# Side-chain swaps in a minibinder against a DUF2529 protein

The target was a DUF2529 domain-containing protein from Bacillaceae.

Target sequence: MDKIYTTQLIGLLKKINDTQLDELENAARLLSQSIMANGTIYVKGIAELKALEYATTASYESLPNGEIYSNQTLSSVDRFLLFSPDASDFETTKLLKDCSEAGVPVVLMITGECIGNEIDADSVIELGLTKGLTPNEQGERIGHPGLIATLYMHNQLYLNTLDIVNELKD

Starting minibinder: SEDRSELIRLAREALREAIERVAGDDRGRRRSRSRSRRQRRRLIFNALFDALIRALSSARSESRRRRRR

Structure prediction before any mutation:
């Protein structure tokens, strides 16, 4: 069981990283713009992805200029990092609309699948997670990798953002 | 190093002003669809940011050549 889960997870993370390479770079550029312009990167996580708020803003490697979103007034030099399980979620769509009206670009990381509709965000990183990585006794797929995969992709975003910002430091 | 620090400061100020100008233009363009405004904003910001990075990288390389031992 441990070997199955680990093997599946490694393969999943490599696939997500490879398929999202361009969007990850575009997302990092958007966040770097706020950092370089002395704006704020507001962070919001929906449902269980609320855990990403603290990982992003309160860890020993916090995203520069990151703040947990608490309905602060948005400025056009700010950027918004939104973690959501579902692009059609009411809170997700409301935040996307609020940011659009304020002129604030959004990096959206979606753990689920988004089929058919165009998402109203400036960069969309799709993890495409639909099922658990290992079977249980009933043959059901359990061990959904949502949080661990999202944290992994956030860390990739953080590293790419730092690479850009560090090119412009003394 | 002081010359590079001053260039970075001026570039960051210019970037902030450019972002604010583009955002102001987008709010005034009510005819455009939201997706089209975001795509235009993304392209403009990336082009400005790329130009800034290239300019600062060139200044850094030039400074290094003048100080080479």

None of these binders was made or assayed, so every structure and outcome is a prediction.

## Round 1: D3→L and I19→V

Swapping D3→L and I19→V in the binder's first helix lowered predicted affinity. One swap removed a charge and the other shortened a hydrophobic side chain. Neither design could be placed reliably on the target, so contacts could not explain the decline. The starting design remained the template, the best design so far.

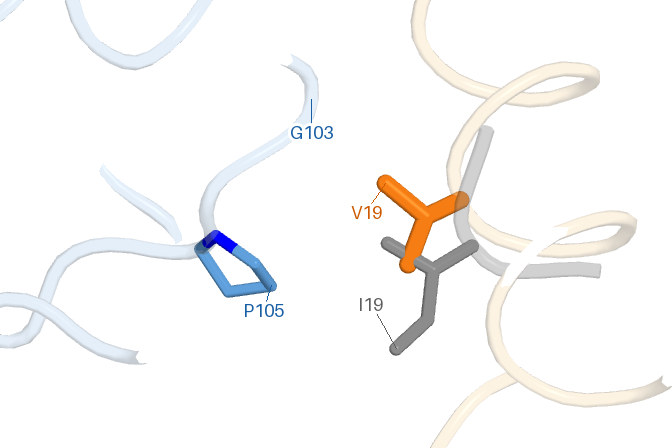
I19→V near target G103 and P105, with the old binder laid onto the new pose (old side chain gray, new orange, target residues blue). These views use one predicted model apiece and draw its polar contacts as dashes; the discussion ignores those that don't recur across predictions.

## Round 2: R12→E and D50→V

With R12→E and D50→V, the binder was predicted to bind worse. A charge was reversed in the first helix and another removed from the second, but the binding mode stayed too uncertain to interpret. Both swaps were discarded.

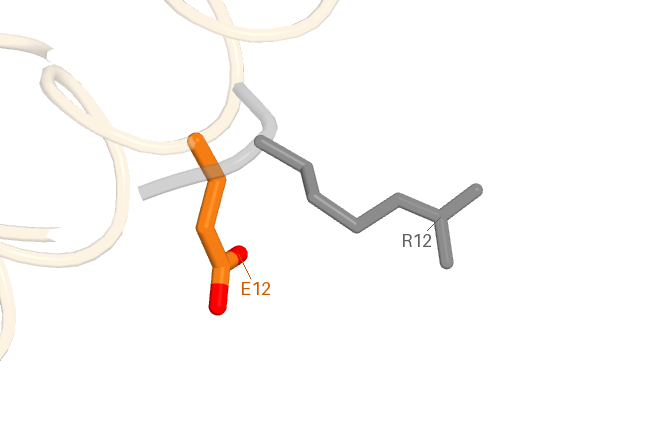
R12→E, with the old binder laid onto the new pose and no target residue near enough to draw.

## Round 3: R12→Q and I19→L

The pair R12→Q and I19→L underperformed in silico. Glutamine kept some hydrogen-bonding capacity without the charge, and leucine moved a branch point. Again there was no dependable model of the complex to supply a reason, and the template stood.

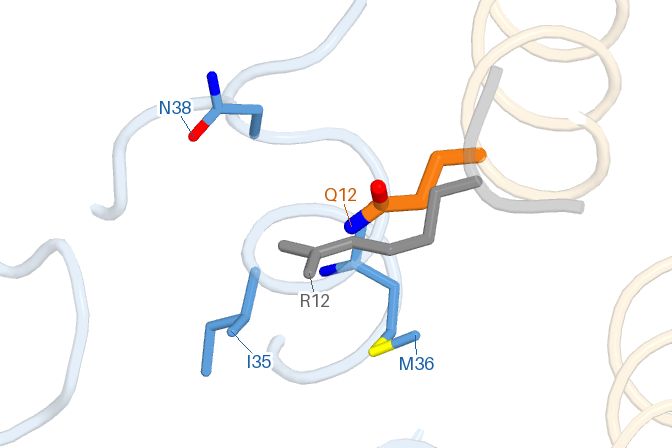
R12→Q beside target I35, M36 and N38.

## Round 4: L56→V and R60→K

Two second-helix swaps, L56→V and R60→K, raised predicted affinity and became part of the template. Where the starting design had no settled position, this one docked in a defined way. V56 rested against target L168, and K60 hydrogen-bonded to the backbone of target E167 and D170. A compact hydrophobic group beside a flexible hydrogen-bond donor plausibly suited the target's C-terminal end, although their contributions could not be separated.

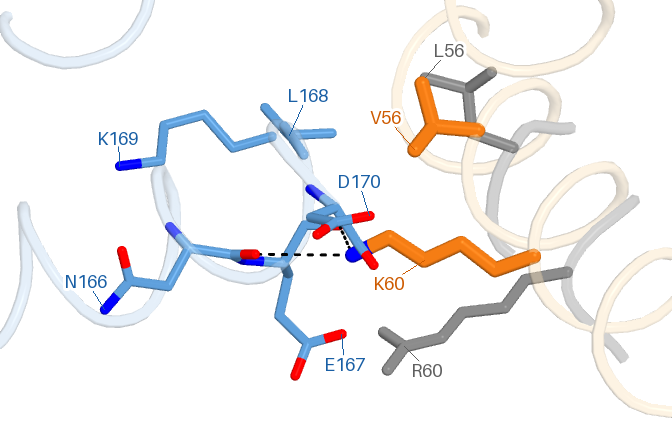
R60→K and L56→V along target N166 to D170.

## Round 5: R27→E and R42→G

Predicted affinity was much lower after R27→E and R42→G, and the docking became unreliable. In the template, R27 had hydrogen-bonded to the backbone of target A102, and R42 to target N26 and the backbone of D122. Glutamate cannot donate to a carbonyl, while glycine offers no side chain and tends to weaken helices. Either could have caused the loss, and neither was kept.

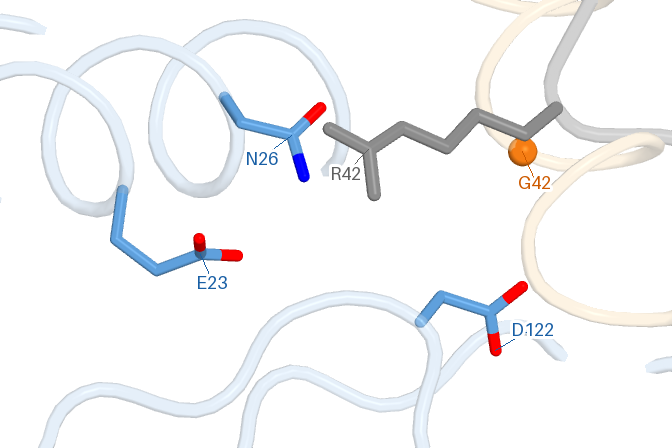
R42→G near target E23, N26 and D122.

## Round 6: R12→N and L52→K

The variant with R12→N and L52→K was far inferior by the score and was dropped. R12 had lain against target M36 while hydrogen-bonding to N38 and the backbone of I35 and M36. Asparagine was probably too short to do all this. Lysine, meanwhile, put a charge where binder L52 had touched the hydrophobic target L168. No trustworthy placement survived the combination.

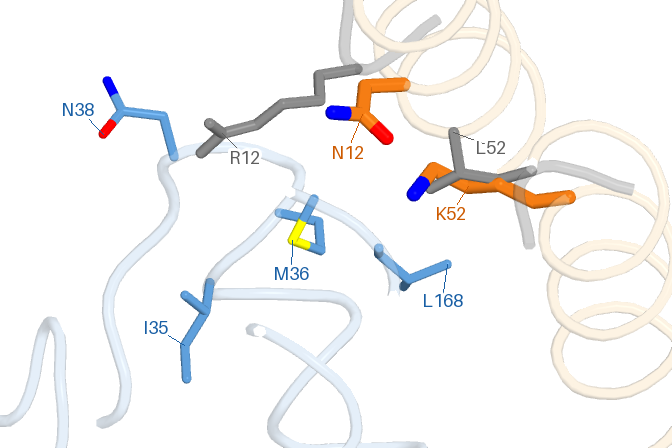
R12→N and L52→K with target I35, M36, N38 and L168.

## Round 7: R27→Q and N46→T

Combining R27→Q with N46→T gave a binder predicted to bind worse, and the template was unchanged. R27 had reached the backbone of target A102, and N46 had shared a backbone hydrogen bond with target R29. Glutamine's shorter reach or threonine's weak helix preference may have mattered, but the variant's position was too doubtful to tell.

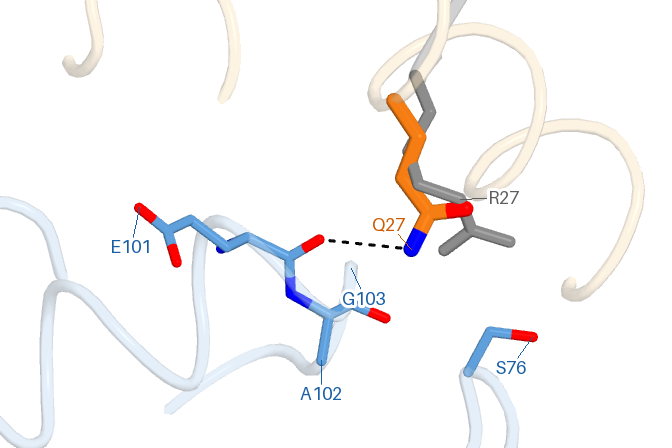
R27→Q near target S76, E101, A102 and G103.

## Round 8: R35→L and R41→K

The swaps R35→L and R41→K underperformed badly in silico and were rejected. Both arginines had formed salt bridges from the second helix, R35 with target E118 and R41 with target D122. Leucine cannot pair with an acid, and lysine retains the charge but lacks arginine's broad hydrogen-bonding head. Weaker attachment to this acidic loop could explain why the docking lost definition.

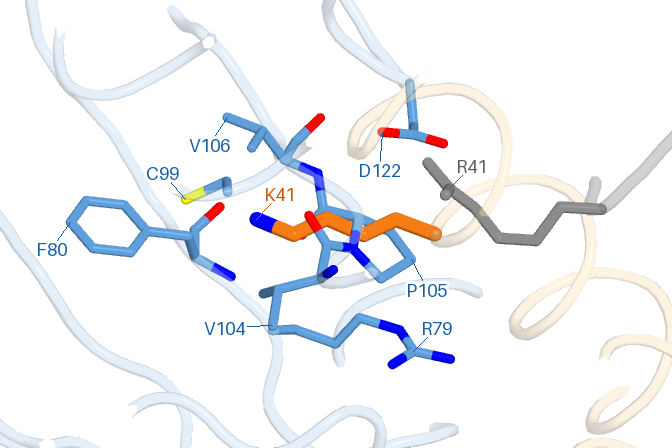
R41→K among target R79, P105 and D122, with the variant laid onto the template's pose.

## Round 9: R16→E and L52→F

With R16→E and L52→F, predicted affinity fell steeply, so neither swap was retained. R16 had hydrogen-bonded to the backbone of target A37 and N38 and leaned on A37 and V77. Glutamate would face those carbonyls with nothing to donate. Phenylalanine might also have crowded the place where binder L52 met target L168, though the new model was too uncertain to show this.

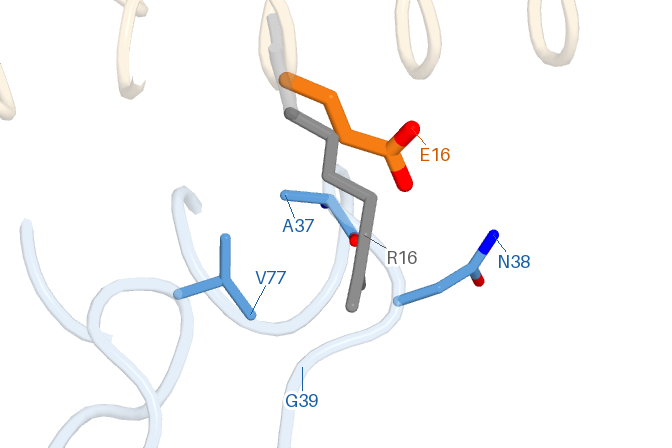
R16→E by target A37, N38, G39 and V77, with the variant laid onto the template's pose.

## Round 10: R4→A and F49→L

The binder carrying R4→A and F49→L was predicted to bind far worse and was set aside. R4 had formed a salt bridge with target D170. The ring of F49 had nestled among target S32, Q33, M36, I164 and L168, a patch that the smaller leucine would probably fill less well. The complex no longer modelled reliably, and this round could not divide the blame.

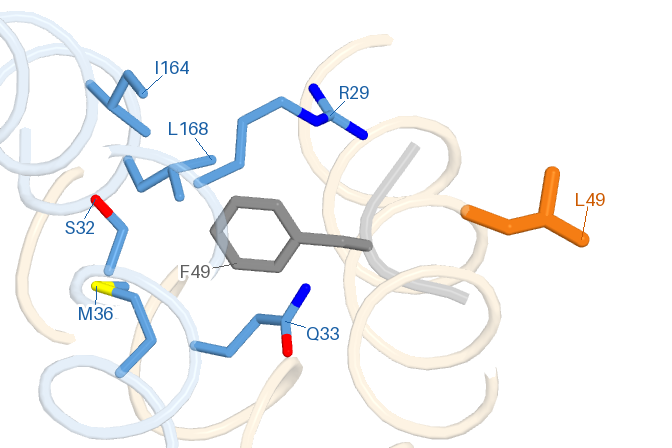
F49→L among target S32, Q33, M36, I164 and L168, with the variant laid onto the template's pose.

## Round 11: S5→R and S57→R

Introducing S5→R and S57→R made predicted affinity much higher, and this design became the template. Neither serine had touched the target consistently. From the first helix, R5 now lay against target D170 and formed a salt bridge with it, while from the second, R57 paired with target E167. Long, positive side chains apparently reached acids that serine could not, though neither swap was tried alone. Elsewhere, binder L52 gained contact with target M36, and binder R42 lost its hydrogen bond to target N26.

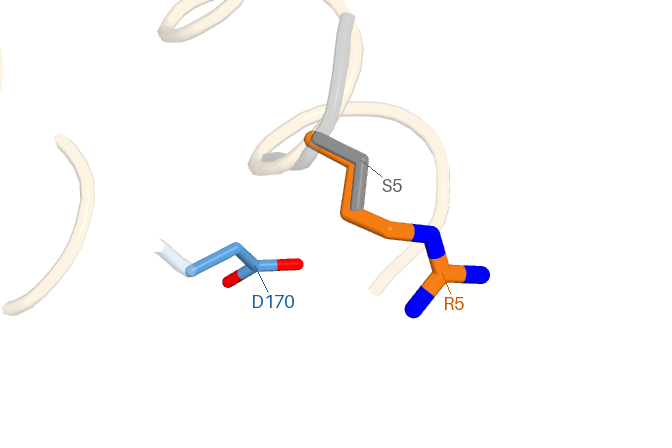
S5→R next to target D170.

## Round 12: I19→V and F45→L

Together, I19→V and F45→L proved far inferior by the score and were not adopted. I19 had sat against target V77, and F45 against target P105, whose ring makes a good partner for an aromatic group. Both replacements were hydrophobic but smaller. The loss of a well-defined complex suggested that size or shape mattered at one or both sites.

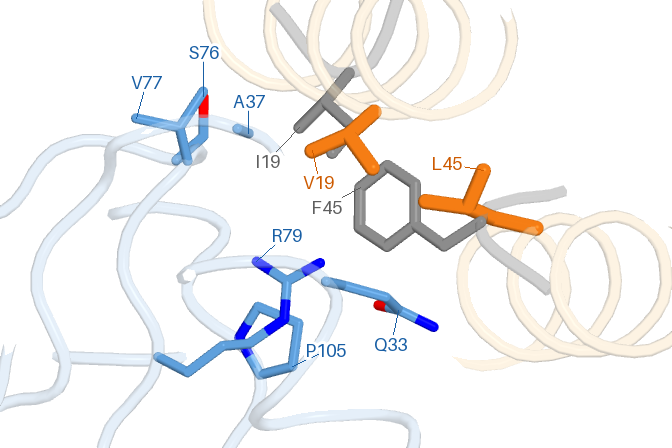
I19→V and F45→L, with target residues including V77, R79 and P105.

## Round 13: L15→F and N46→D

The design with L15→F and N46→D outperformed the template in silico and replaced it. L15 had covered target M36 and A37, and the larger F15 extended that coverage to Q33. N46 had hydrogen-bonded to target Q33, whereas D46 only grazed R29 and Q33. Binder R41 also gained a hydrogen bond to the backbone of target S100, and binder F49 came against target R29. Broader aromatic packing was a plausible source of the gain, but a contribution from aspartate's charge near target R29 could not be excluded.

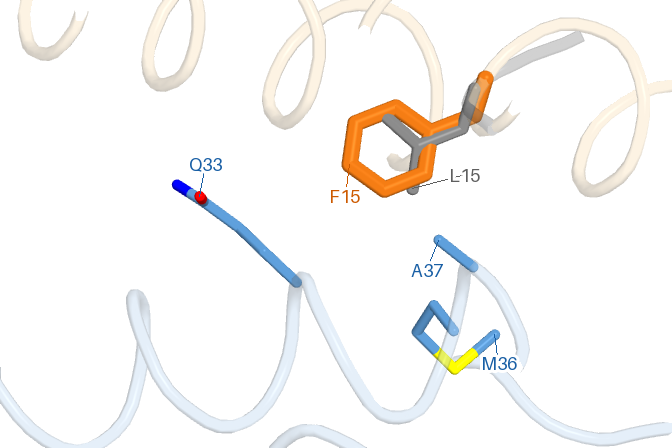
L15→F against target Q33, M36 and A37.

## Round 14: R35→L and R38→Q

Predicted binding was much weaker with R35→L and R38→Q, and the template was kept. R35 had paired with target E118. R38 had stretched along target D120, A121 and D122, forming a salt bridge with D120 and a hydrogen bond to the backbone of A121. As in round 8, reducing positive charge opposite this loop left the binder's position unresolved, though R35→L again had a partner swap that could share the blame.

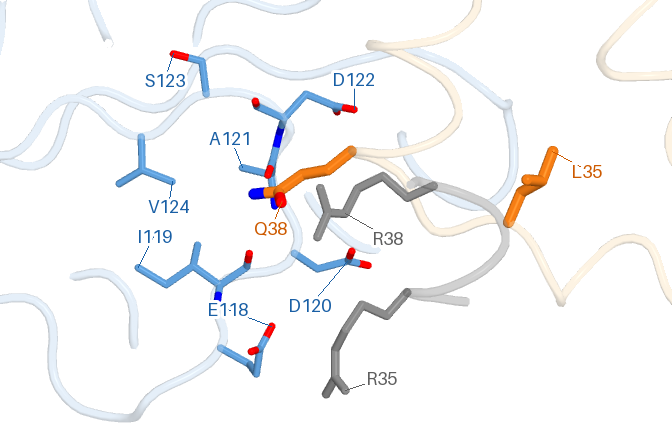
R38→Q and R35→L along target E118 to V124, with the variant laid onto the template's pose.

## Round 15: R4→A and L10→E

The swaps R4→A and L10→E left predicted affinity about the same and were not carried forward. Alanine gave up the salt bridge to target D170, and binder position 10 made no lasting contact as either residue. Binder R41 also lost its bond to the backbone of target S100. R4 seemed dispensable here, perhaps because R5 also engaged D170. This cast suspicion on F49→L in round 10, although that template had lacked R5.

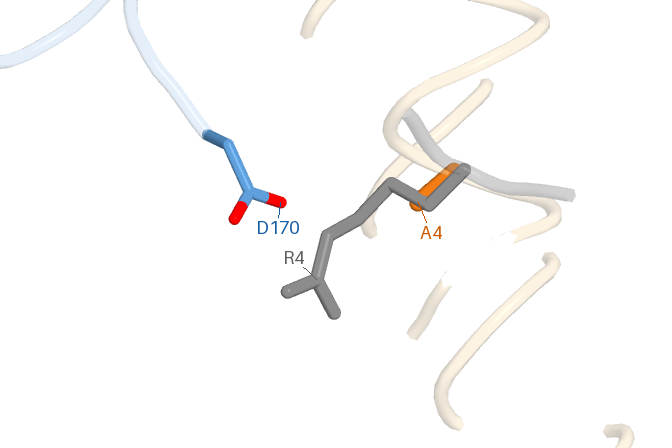
R4→A beside target D170.

## Round 16: D3→L and E13→A

With D3→L and E13→A, the design was level with the template by the score, and the template was retained. Neither first-helix position engaged the target steadily before or after, which probably explained the indifference. Binder R27 regained its hydrogen bond to the backbone of target A102, while binder R41 lost its bond to that of S100.

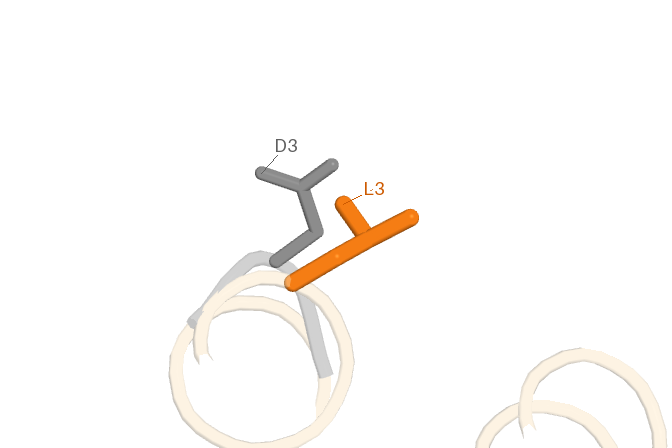
D3→L, with no target residue close enough to be shown.

## The final design and the target's preferences

The best design came from round 13 and carried S5→R, L15→F, N46→D, L56→V, S57→R and R60→K. It was predicted to bind far better than the starting design, with a confidently modelled interface.

Final minibinder: SEDRRELIRLAREAFREAIERVAGDDRGRRRSRSRSRRQRRRLIFDALFDALIRAVRSAKSESRRRRRR

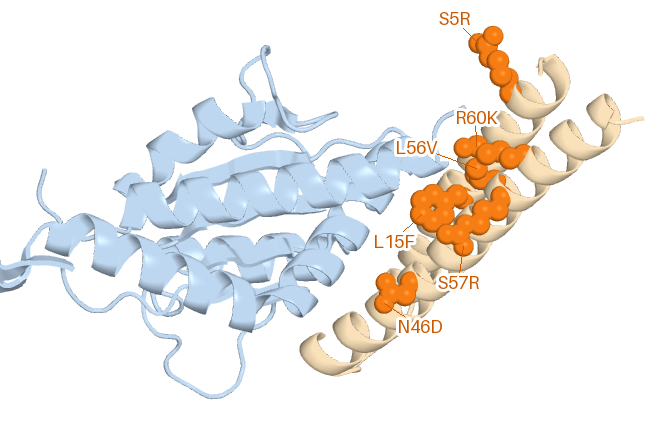
The whole final complex, with the target pale blue, the binder pale orange and the side chains changed from the start as orange spheres.

The predictions favored well-fitted hydrophobic groups at the center of the interface. Binder F15, F49, L52, I53 and V56 covered the helical surface around target M36 and L168, while binder I19 met target V77 and binder F45 met target P105. Aromatic rings at binder positions 15, 45 and 49 and aliphatic side chains at the others were the favored arrangement.

Around this center, the predictions favored long, positive side chains. Binder R5 and R57 paired with target D170 and E167, and binder R35 and R38 with target E118 and D120. Binder R12, R16, R41 and K60 donated hydrogen bonds to the target's backbone, and the final model also showed binder R42 bonded to target N26. Charge had to match locally, since target R29 paired with an acid, binder D50.

The changes to avoid, by these predictions, were shrinking I19, F45 or F49, putting charge or bulk at binder position 52, and shortening, neutralizing or reversing the arginines that faced the target's loops. Binder positions 3, 10 and 13 appeared tolerant, as did position 4 with R5 present. Because every swap came with a partner, these preferences were firmer for pairs than for single residues.